Redesigning a minibinder against a Limnothrix UPF0102 protein

The target was the UPF0102 protein BJG00_003310 from an unclassified Limnothrix, and the sequence used may represent one domain of it. The binder was a helical minibinder of 69 residues.

Target sequence: MTPRSQGSDRRSTAAQLGELGEAFVAAWLIQEGWTIEARRWRCRAGELDLVARSGQELAFVEVKTRSPGNWDRNGALAITPAKQLKLLRAAELFLIQHPQWAHLARRFDVALVGRSARGAVTRPVAEWTDRSNPQLNLKLPHELPHELTNEFITLGEPMQFQGQALVLWDYWPGAIEFDG

Starting binder sequence: MSRSRSPDGRPTADDLFDGYIELARRGKTDAEIGLWFERQMEDAGYSDEEADDILDQLEAKIDALEAAQ

In silico complex, binder last:
């Protein structure tokens, strides 16, 4: 039990889960050669989970973290129209404050992270991610820049991250397109 | 037609949610609907803070609809 959880937690459970998933995706993006320029960047229009830059691109990444048993029905995540507008408004405010990046090709990405329930973290799902089920590895949004080693964060493979069992289930570059 | 219940005549989150349902039925994309939300709130003269609050309410209503199917 937490001996310090008197009266109130410092952050809600949902906030802690969101931060953990964001950190996990940030670690994966760094592995993929991105620079993280902002995390949990707040403005009046909302919050940008991650802002990442690589070459001529600036990615605004929305991270969705789910507990076991709360899977998206088709493995993809819908971002509601209201949330999409909030993201667009926040991205515009970000670029106003960072004009050095206003010329980059911006895109809006979505990442889906799974988290084990409490007590299930000691049962990693690594067995069902072996090579006999290669479809779990086909959702990598782009190939790794170098030889594949599988010691890094791999889509669909559970790993221990900051004391929790996490899985990056999917990553969709350009998942939100405002030009239709 | 579905007029605001707000005393000042401005569309409420409920009014915009009704518009979302109609636009989705017509096959508008989520991005098109999001930009429609923005236009409605700009035309109504909502401050940025008011618009952000309405968007939070809209997000909650749409999430509840999807959870119910």
């Amino acid at each position: 039990m937490t001996p310090r959880s008197q009266g109130s937690d410092r952050r809600s459970t949902a906030a802690q889960l969101g931060e953990l998933g964001e950190a996990f995706v940030a670690a994966w993006l760094i592995q993929e050669g991105w620079t993280i320029e902002a995390r949990r960047w707040r403005c009046r229009a909302g919050e940008l989970d991650l802002v990442a830059r690589s070459g001529q691109e600036l990615a605004f990444v929305e991270v969705k973290t789910r507990s076991p048993g709360n899977w998206d029905r088709n493995g993809a995540l819908a971002i509601t129209p209201a949330k999409q507008l909030k993201l667009l408004r926040a991205a515009e405010l970000f670029l106003i404050q960072h004009p050095q990046w206003a010329h980059l090709a911006r895109r809006f990405d979505v990442a889906l992270v799974g988290r084990s329930a409490r007590g299930a973290v000691t049962r990693p799902v690594a067995e069902w991610t072996d090579r006999s089920n290669p479809q779990l590895n086909l959702k990598l949004p782009h190939e790794l820049p170098h030889e594949l080693t599988n010691e890094f964060i791999t889509l669909g493979e559970p790993m221990q991250f900051q004391g929790q069992a996490l899985v990056l289930w999917d990553y969709w570059p350009g998942a939100i397109e405002f030009d239709g | 037609m579905s007029r605001s219940r707000s005393p000042d005549g401005r569309p409420t989150a409920d009014d915009l949610f009704d518009g979302y349902i109609e636009l989705a039925r017509r096959g508008k994309t989520d991005a098109e609907i999001g930009l429609w939300f923005e236009r409605q709130m700009e035309d109504a003269g909502y401050s940025d803070e008011e618009a952000d609050d309405i968007l939070d309410q809209l997000e909650a209503k749409i999430d509840a609809l999807e959870a119910a199917q």

The site centred on a target helix bearing P81, A82, K83, Q84, L85, K86 and R89. Around it lay loops carrying R44 and A45, A78 through T80, and E177 through D179. The binder faced this surface mainly with its second and third helices.

Nothing here was measured in the laboratory: every structure and binding outcome is a prediction. At each step a script made one or more edits to the parent, meaning the best design up to that point, and the variant was compared with that parent.

Step 1 made the edits K28W and D30N, and computed binding went up. Binder position 28, in a loop, had no lasting contact with the target as either lysine or tryptophan. In helix 2, D30 had rested against the target's P81, and N30 kept that contact, reached T80 and formed a hydrogen bond to the backbone of I79. An amide can donate a hydrogen bond where a charged carboxylate cannot, which offers a plausible explanation, although the edits were not tested apart. Both were carried forward.

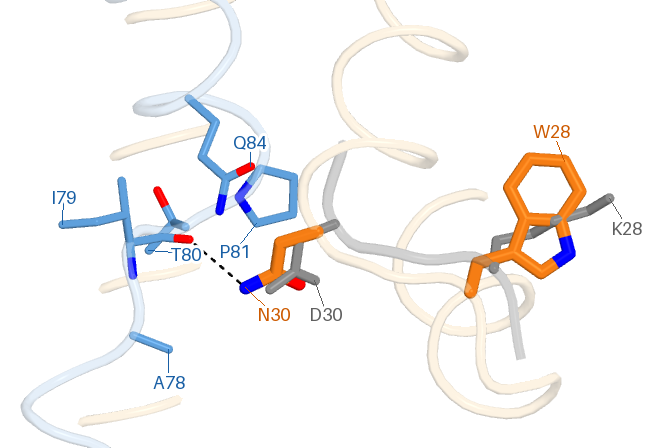
D30N and K28W near target residues I79, T80 and P81, with old side chains in gray, new ones in orange and the target's residues in blue. Here and below, any dashes link polar atoms that lie close in one sampled model; the text follows the consensus of the predictions, so the two can differ.

Step 2 combined E38G, M41Y, L55F and D63L. Computed binding went down sharply, and the variant could not be placed reliably on the target. In the parent, L55 of helix 3 lay against the target's A82, L85 and K86, and E38 of helix 2 against L85, while M41 and D63 only grazed L85 and T80, respectively. Phenylalanine may have crowded the interface, or glycine may have loosened helix 2, but no single cause could be assigned.

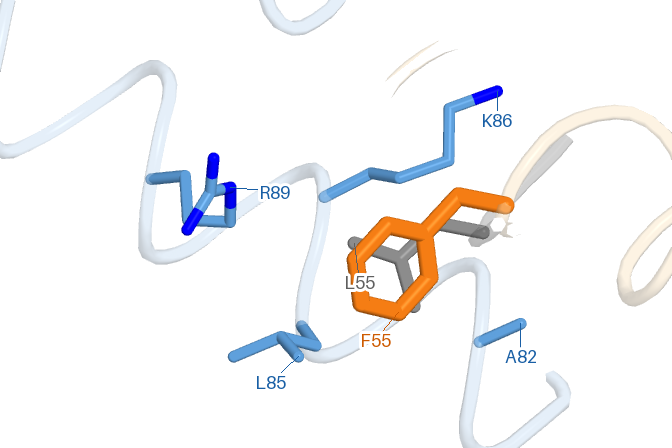
L55F, laid onto the parent's pose, with target residues A82, L85, K86 and R89.

Step 3 tried D52L alone, and computed binding went down. The binder's D52, in helix 3, had formed salt bridges with the target's R44 and R89 and touched A45. Leucine retained only the A45 contact. The binder's E38 picked up a salt bridge to R89, but in this setting that apparently did not repay the loss, so the parent stayed.

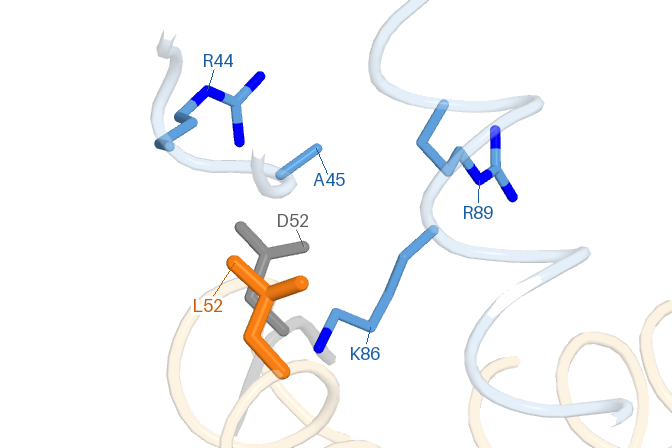
D52L with target residues R44, A45, K86 and R89.

With G34D, step 4 sent computed binding far down and left no trustworthy model of the complex. G34, in helix 2, had just brushed the target's P81 and L85. Aspartate would probably have forced a charge against these nonpolar side chains, giving up water with no partner in return.

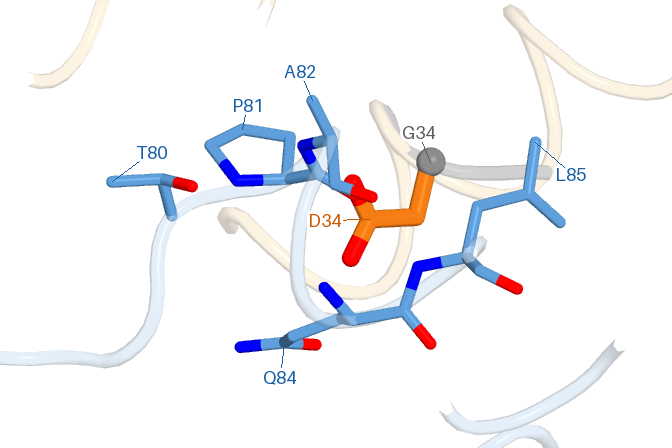
G34D, laid onto the parent's pose, with target residues P81, Q84 and L85.

Step 5 made L58A in helix 3. Computed binding dropped steeply, again without a dependable pose. L58 had made only slight contact with the target's A82, so the contacts do not explain an effect of this size. The leucine may instead have helped hold the binder's own helices together.

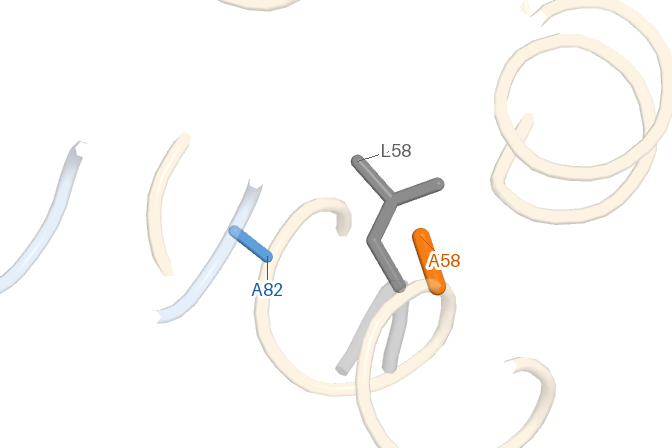
L58A beside the target's A82.

In step 6, I33L, L35I, F37Y and E66M together took computed binding a long way down, and the binder's position became uncertain. The parent's I33 had touched the target's P81, F37 had covered P81 and A82, L35 had met F178, and E66 had skimmed T80. The helix 2 edits look conservative, but moving a branch or adding a hydroxyl can spoil a close fit. Which edit mattered remained unknown.

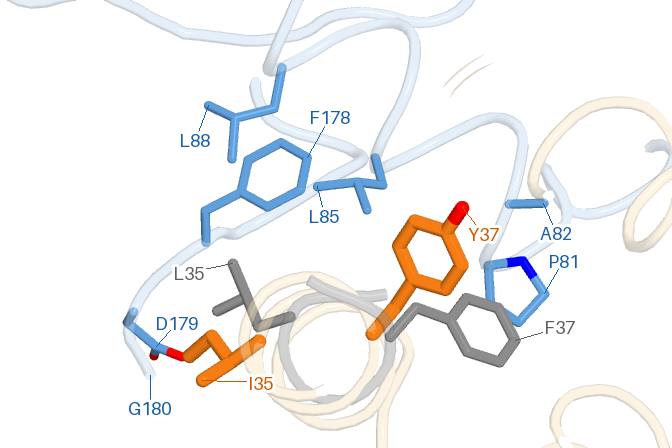
F37Y and L35I, laid onto the parent's pose, with target residues P81, A82, L85 and F178.

Step 7 introduced E38K, D52A, D56L and E59Q, and computed binding fell heavily, with no credible pose. The edits removed D52's salt bridges to the target's R44 and R89, and those of D56 and E59 to K86. They also placed a positive charge beside the target's L85. Stripping so much negative charge from a face that meets arginines and a lysine was the likely trouble, though each edit's share was unresolved.

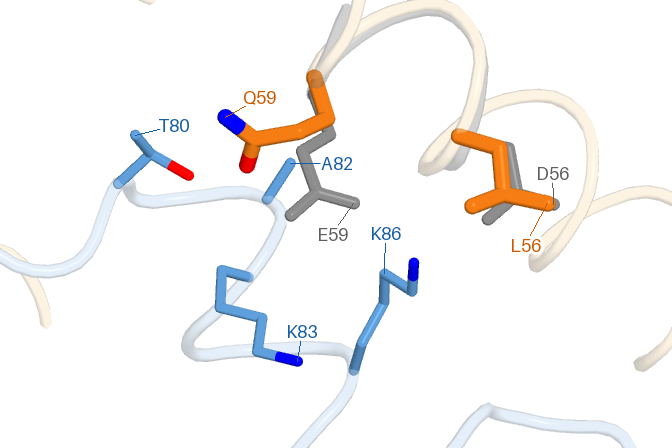
E59Q and D56L, laid onto the parent's pose, with target residues A82, K83 and K86.

Step 8 tested L58F. Computed binding went far down, and no convincing pose emerged. Both a smaller and a larger side chain had now fared badly at a position that scarcely reached the target's A82. This suggests that leucine's size suited the packing around it, perhaps within the binder itself.

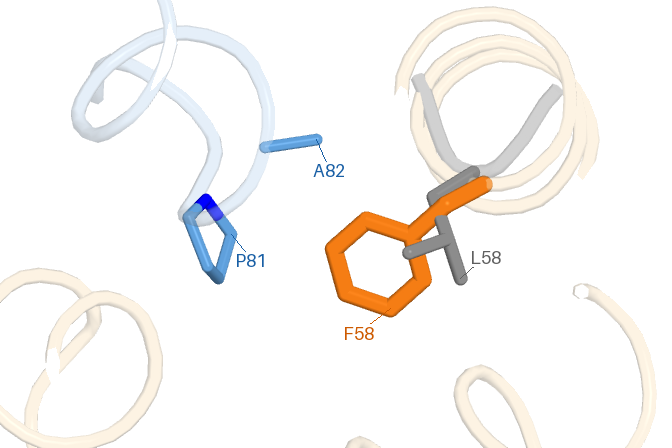
L58F, laid onto the parent's pose, with target residues P81 and A82.

At step 9, the single edit A51V brought computed binding up. In helix 3, A51 had hardly reached the target's R89, whereas valine sat firmly against it. Arginine has a hydrocarbon stem below its charged tip, and the extra methyl groups probably gave it a better surface to lie on. This variant became the parent.

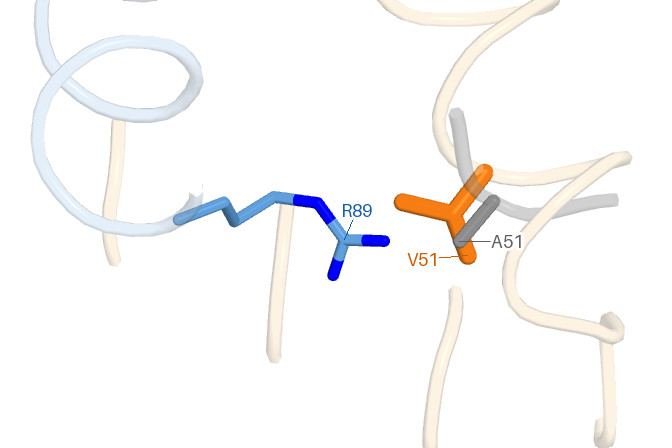
A51V beside the target's R89.

Step 10 tried D52L on this parent, and computed binding went down steeply. Leucine still touched the target's R44 and A45, but the salt bridges to R44 and R89 were gone. The binder also lost V51's contact with R89 and a backbone hydrogen bond between D48 and R89. In this background, the aspartate seems to have held the arginine where its neighbours could use it.

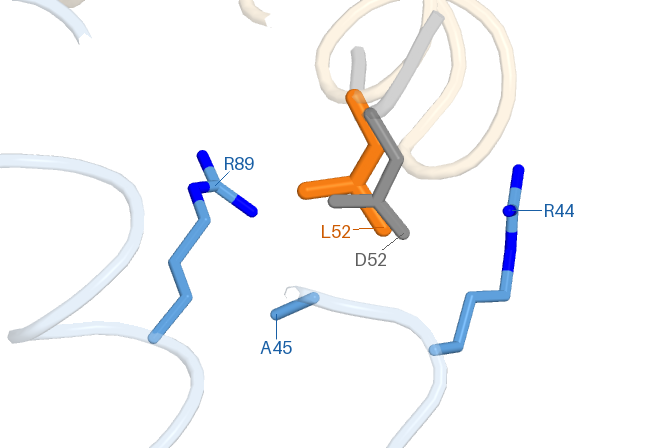
D52L with target residues R44, A45 and R89.

Step 11 paired I33M with F37I in helix 2, and computed binding fell a long way. M33 still met the target's P81, but I37 touched L85 in place of P81 and A82. The pose shifted, and the binder's L55 lost contact with A82. Losing the broad aromatic face against the proline may have let the binder slide, although the methionine could also have contributed.

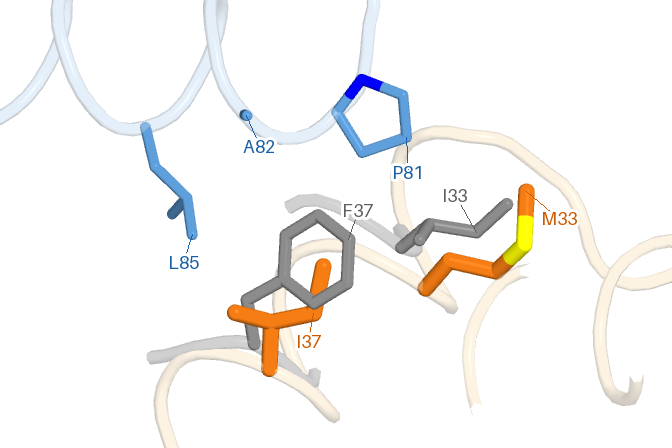
F37I and I33M with target residues P81, A82 and L85.

Step 12 brought together A31S, G34A, L35Q and D52L, and computed binding went up greatly. In helix 2, A31's backbone hydrogen bond to the target's Q84 gave way to a hydrogen bond from S31 to the backbone of E177. A34 settled against P81 and L85, which glycine had only skimmed, and Q35 met D179 where leucine had met F178. In helix 3, L52 gave up the salt bridges but lay against R44, A45 and now R89.

Elsewhere in the binder, F37 moved from the target's A82 to L85 while keeping P81, E38 gained a salt bridge to R89, and D48 lost its salt bridge to R44 and its backbone hydrogen bond to R89. Because D52L alone had twice lowered computed binding, the helix 2 edits may have reseated the binder so that leucine fitted, or simply outweighed its cost. No edit can take individual credit, and all four were carried forward.

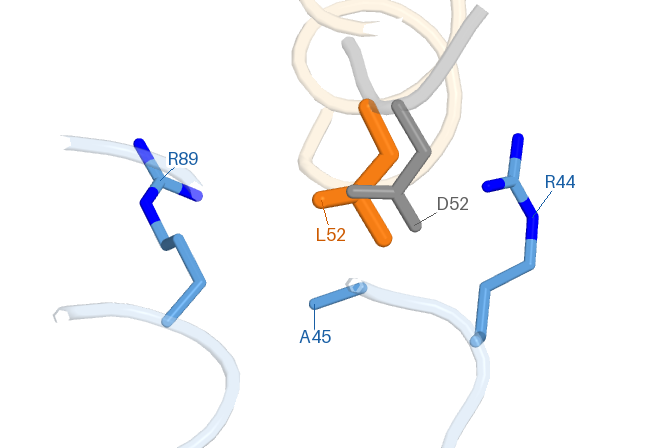
D52L with target residues R44, A45 and R89.

Step 13 made E59I in helix 3, and computed binding went down. Glutamate had both lain along the target's K86 and formed a salt bridge with it. Isoleucine touched A82, K83 and K86, and the binder's F37 regained A82. The wider nonpolar contact was apparently worth less than the charge pair.

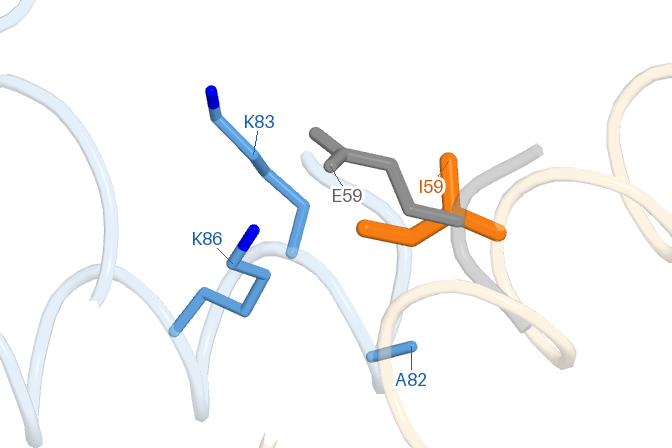
E59I with target residues A82, K83 and K86.

After L55Q in step 14, computed binding went sharply down and the pose could no longer be trusted. The binder's L55 had nestled against the target's L85 and K86. Glutamine is of broadly similar size, so the likely problem was a polar amide in a spot suited to hydrocarbon.

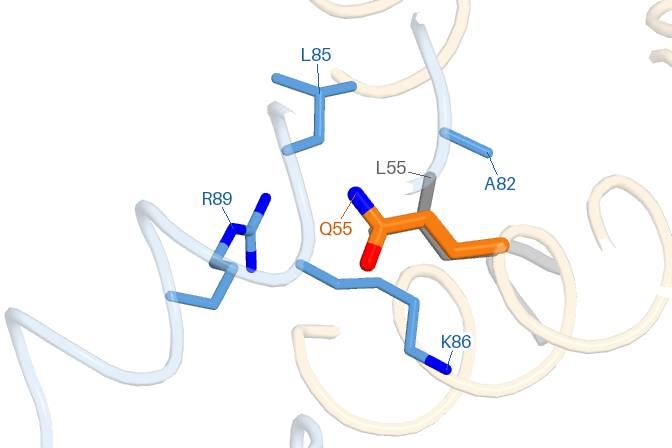
L55Q, laid onto the parent's pose, with target residues A82, L85, K86 and R89.

Step 15 applied E38F, V51I, L52D and L55I, and computed binding dropped a great deal. F38 stayed against the target's L85 but could not keep the salt bridge to R89. I51 still touched R89, I55 added A82 to its contacts, and D52 restored salt bridges to R44 and R89 while still meeting A45. The contacts do not readily explain so large a fall, but bringing back the aspartate was not enough to offset the other edits, if it helped at all.

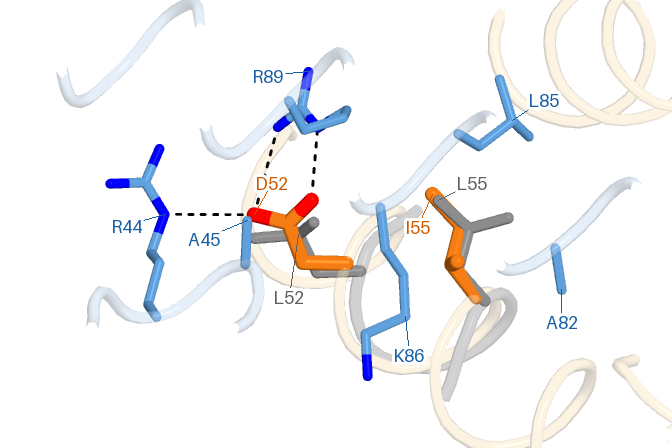
L55I and L52D with target residues R44, A45, A82, L85, K86 and R89.

In step 16, I33L and E49A took computed binding down. L33 touched the target's P81 just as isoleucine had, while A49, in helix 3, lost glutamate's salt bridge to R44 and made no lasting contact. The missing charge pair is the more visible explanation, but an altered fit at the proline cannot be excluded.

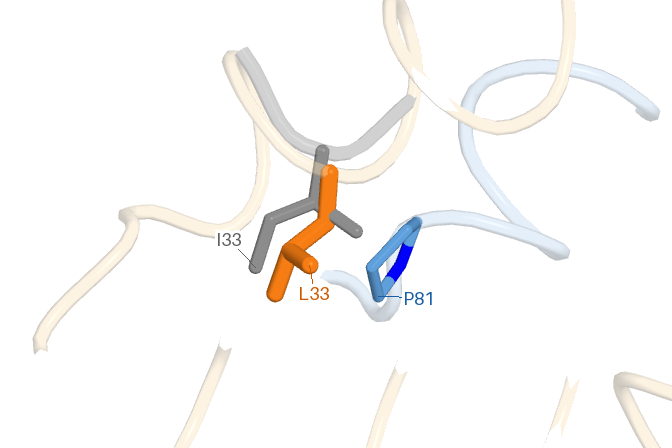
I33L beside the target's P81.

Step 17 was A34M, which drove computed binding far down. Methionine kept alanine's contacts with the target's P81 and L85 and extended to Q84 and F178. Touching more residues did not mean fitting better, since the long side chain probably strained a close approach between the helices. Together with G34D, this points to a space that suits only small residues.

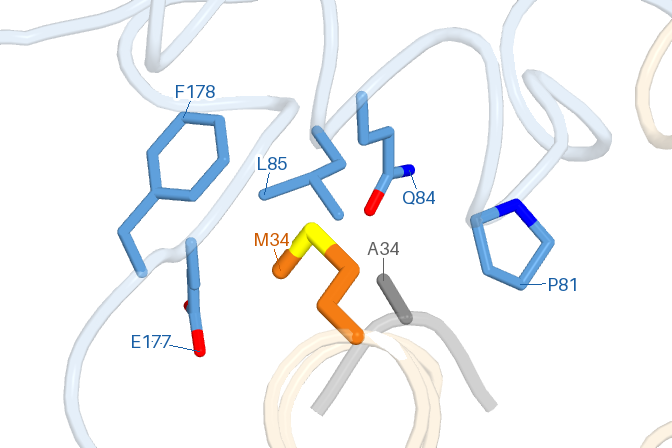
A34M with target residues P81, Q84, L85 and F178.

Step 18 combined Y20E, Q35R, F37Y and L55M, and computed binding went down by a wide margin. E20, in helix 1, still touched the target's P81, but with an acid in place of a ring. R35 formed a salt bridge with D179 yet came close to the target's positively charged R106. Y37 kept P81 and lost L85, M55 retained leucine's contacts, and S31 gained a backbone hydrogen bond to Q84. Charge repulsion and poorer nonpolar cover are both possible causes.

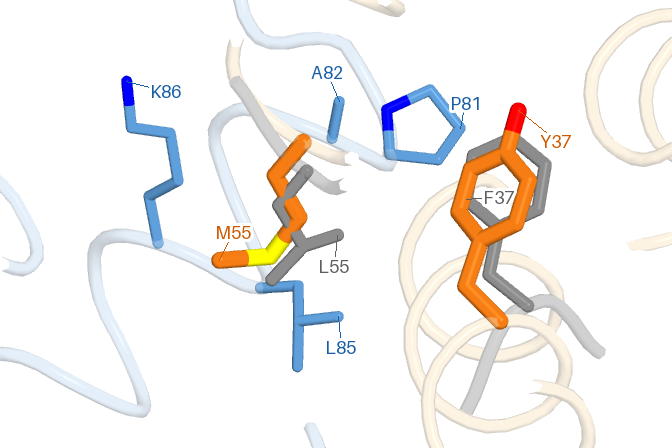
L55M and F37Y with target residues P81, A82, L85 and K86.

The best design overall was the one from step 12, carrying K28W, D30N, A31S, G34A, L35Q, A51V and D52L. Its computed binding was far above that of the starting design, and its interface was predicted with confidence.

Final binder sequence: MSRSRSPDGRPTADDLFDGYIELARRGWTNSEIAQWFERQMEDAGYSDEEVLDILDQLEAKIDALEAAQ

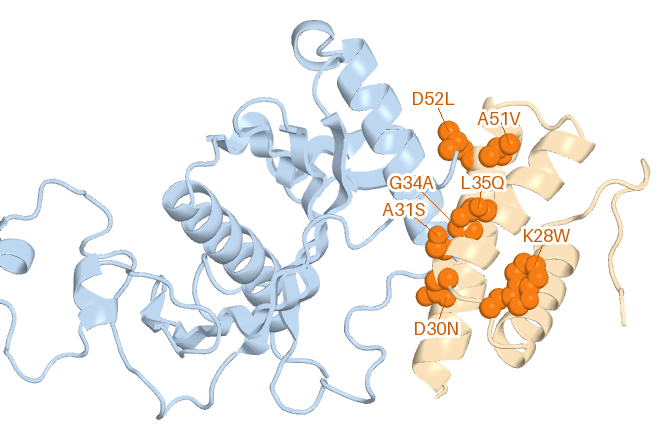
The whole final complex, with the target in pale blue, the binder in pale orange and the side chains that differ from the start as orange spheres.

For this target, the predictions favor a close nonpolar fit around P81 and L85, supplied by the binder's Y20, I33, F37 and L55, with a small side chain such as alanine at 34. They also favor keeping leucine at 58, despite its slight contact. At the edge, the best design used the small polar side chains N30 and S31 to make hydrogen bonds to the target's backbone at I79 and E177, with Q35 beside D179, though these edits were only tested in groups.

Toward the target's R44, K86 and R89, the predictions favor acidic side chains, provided by the binder's E38, D48, E49, D53, D56 and E59, with valine at 51 lying against R89. Position 52 depended on context: leucine appeared in the best design alongside S31, A34 and Q35, but aspartate was preferred without them. The changes to avoid, by these predictions, are bulk or charge at 34, a polar residue at 55, resizing 58, and wholesale removal of the acids. Every variant that replaced F37 also fared badly, although always in company with other edits.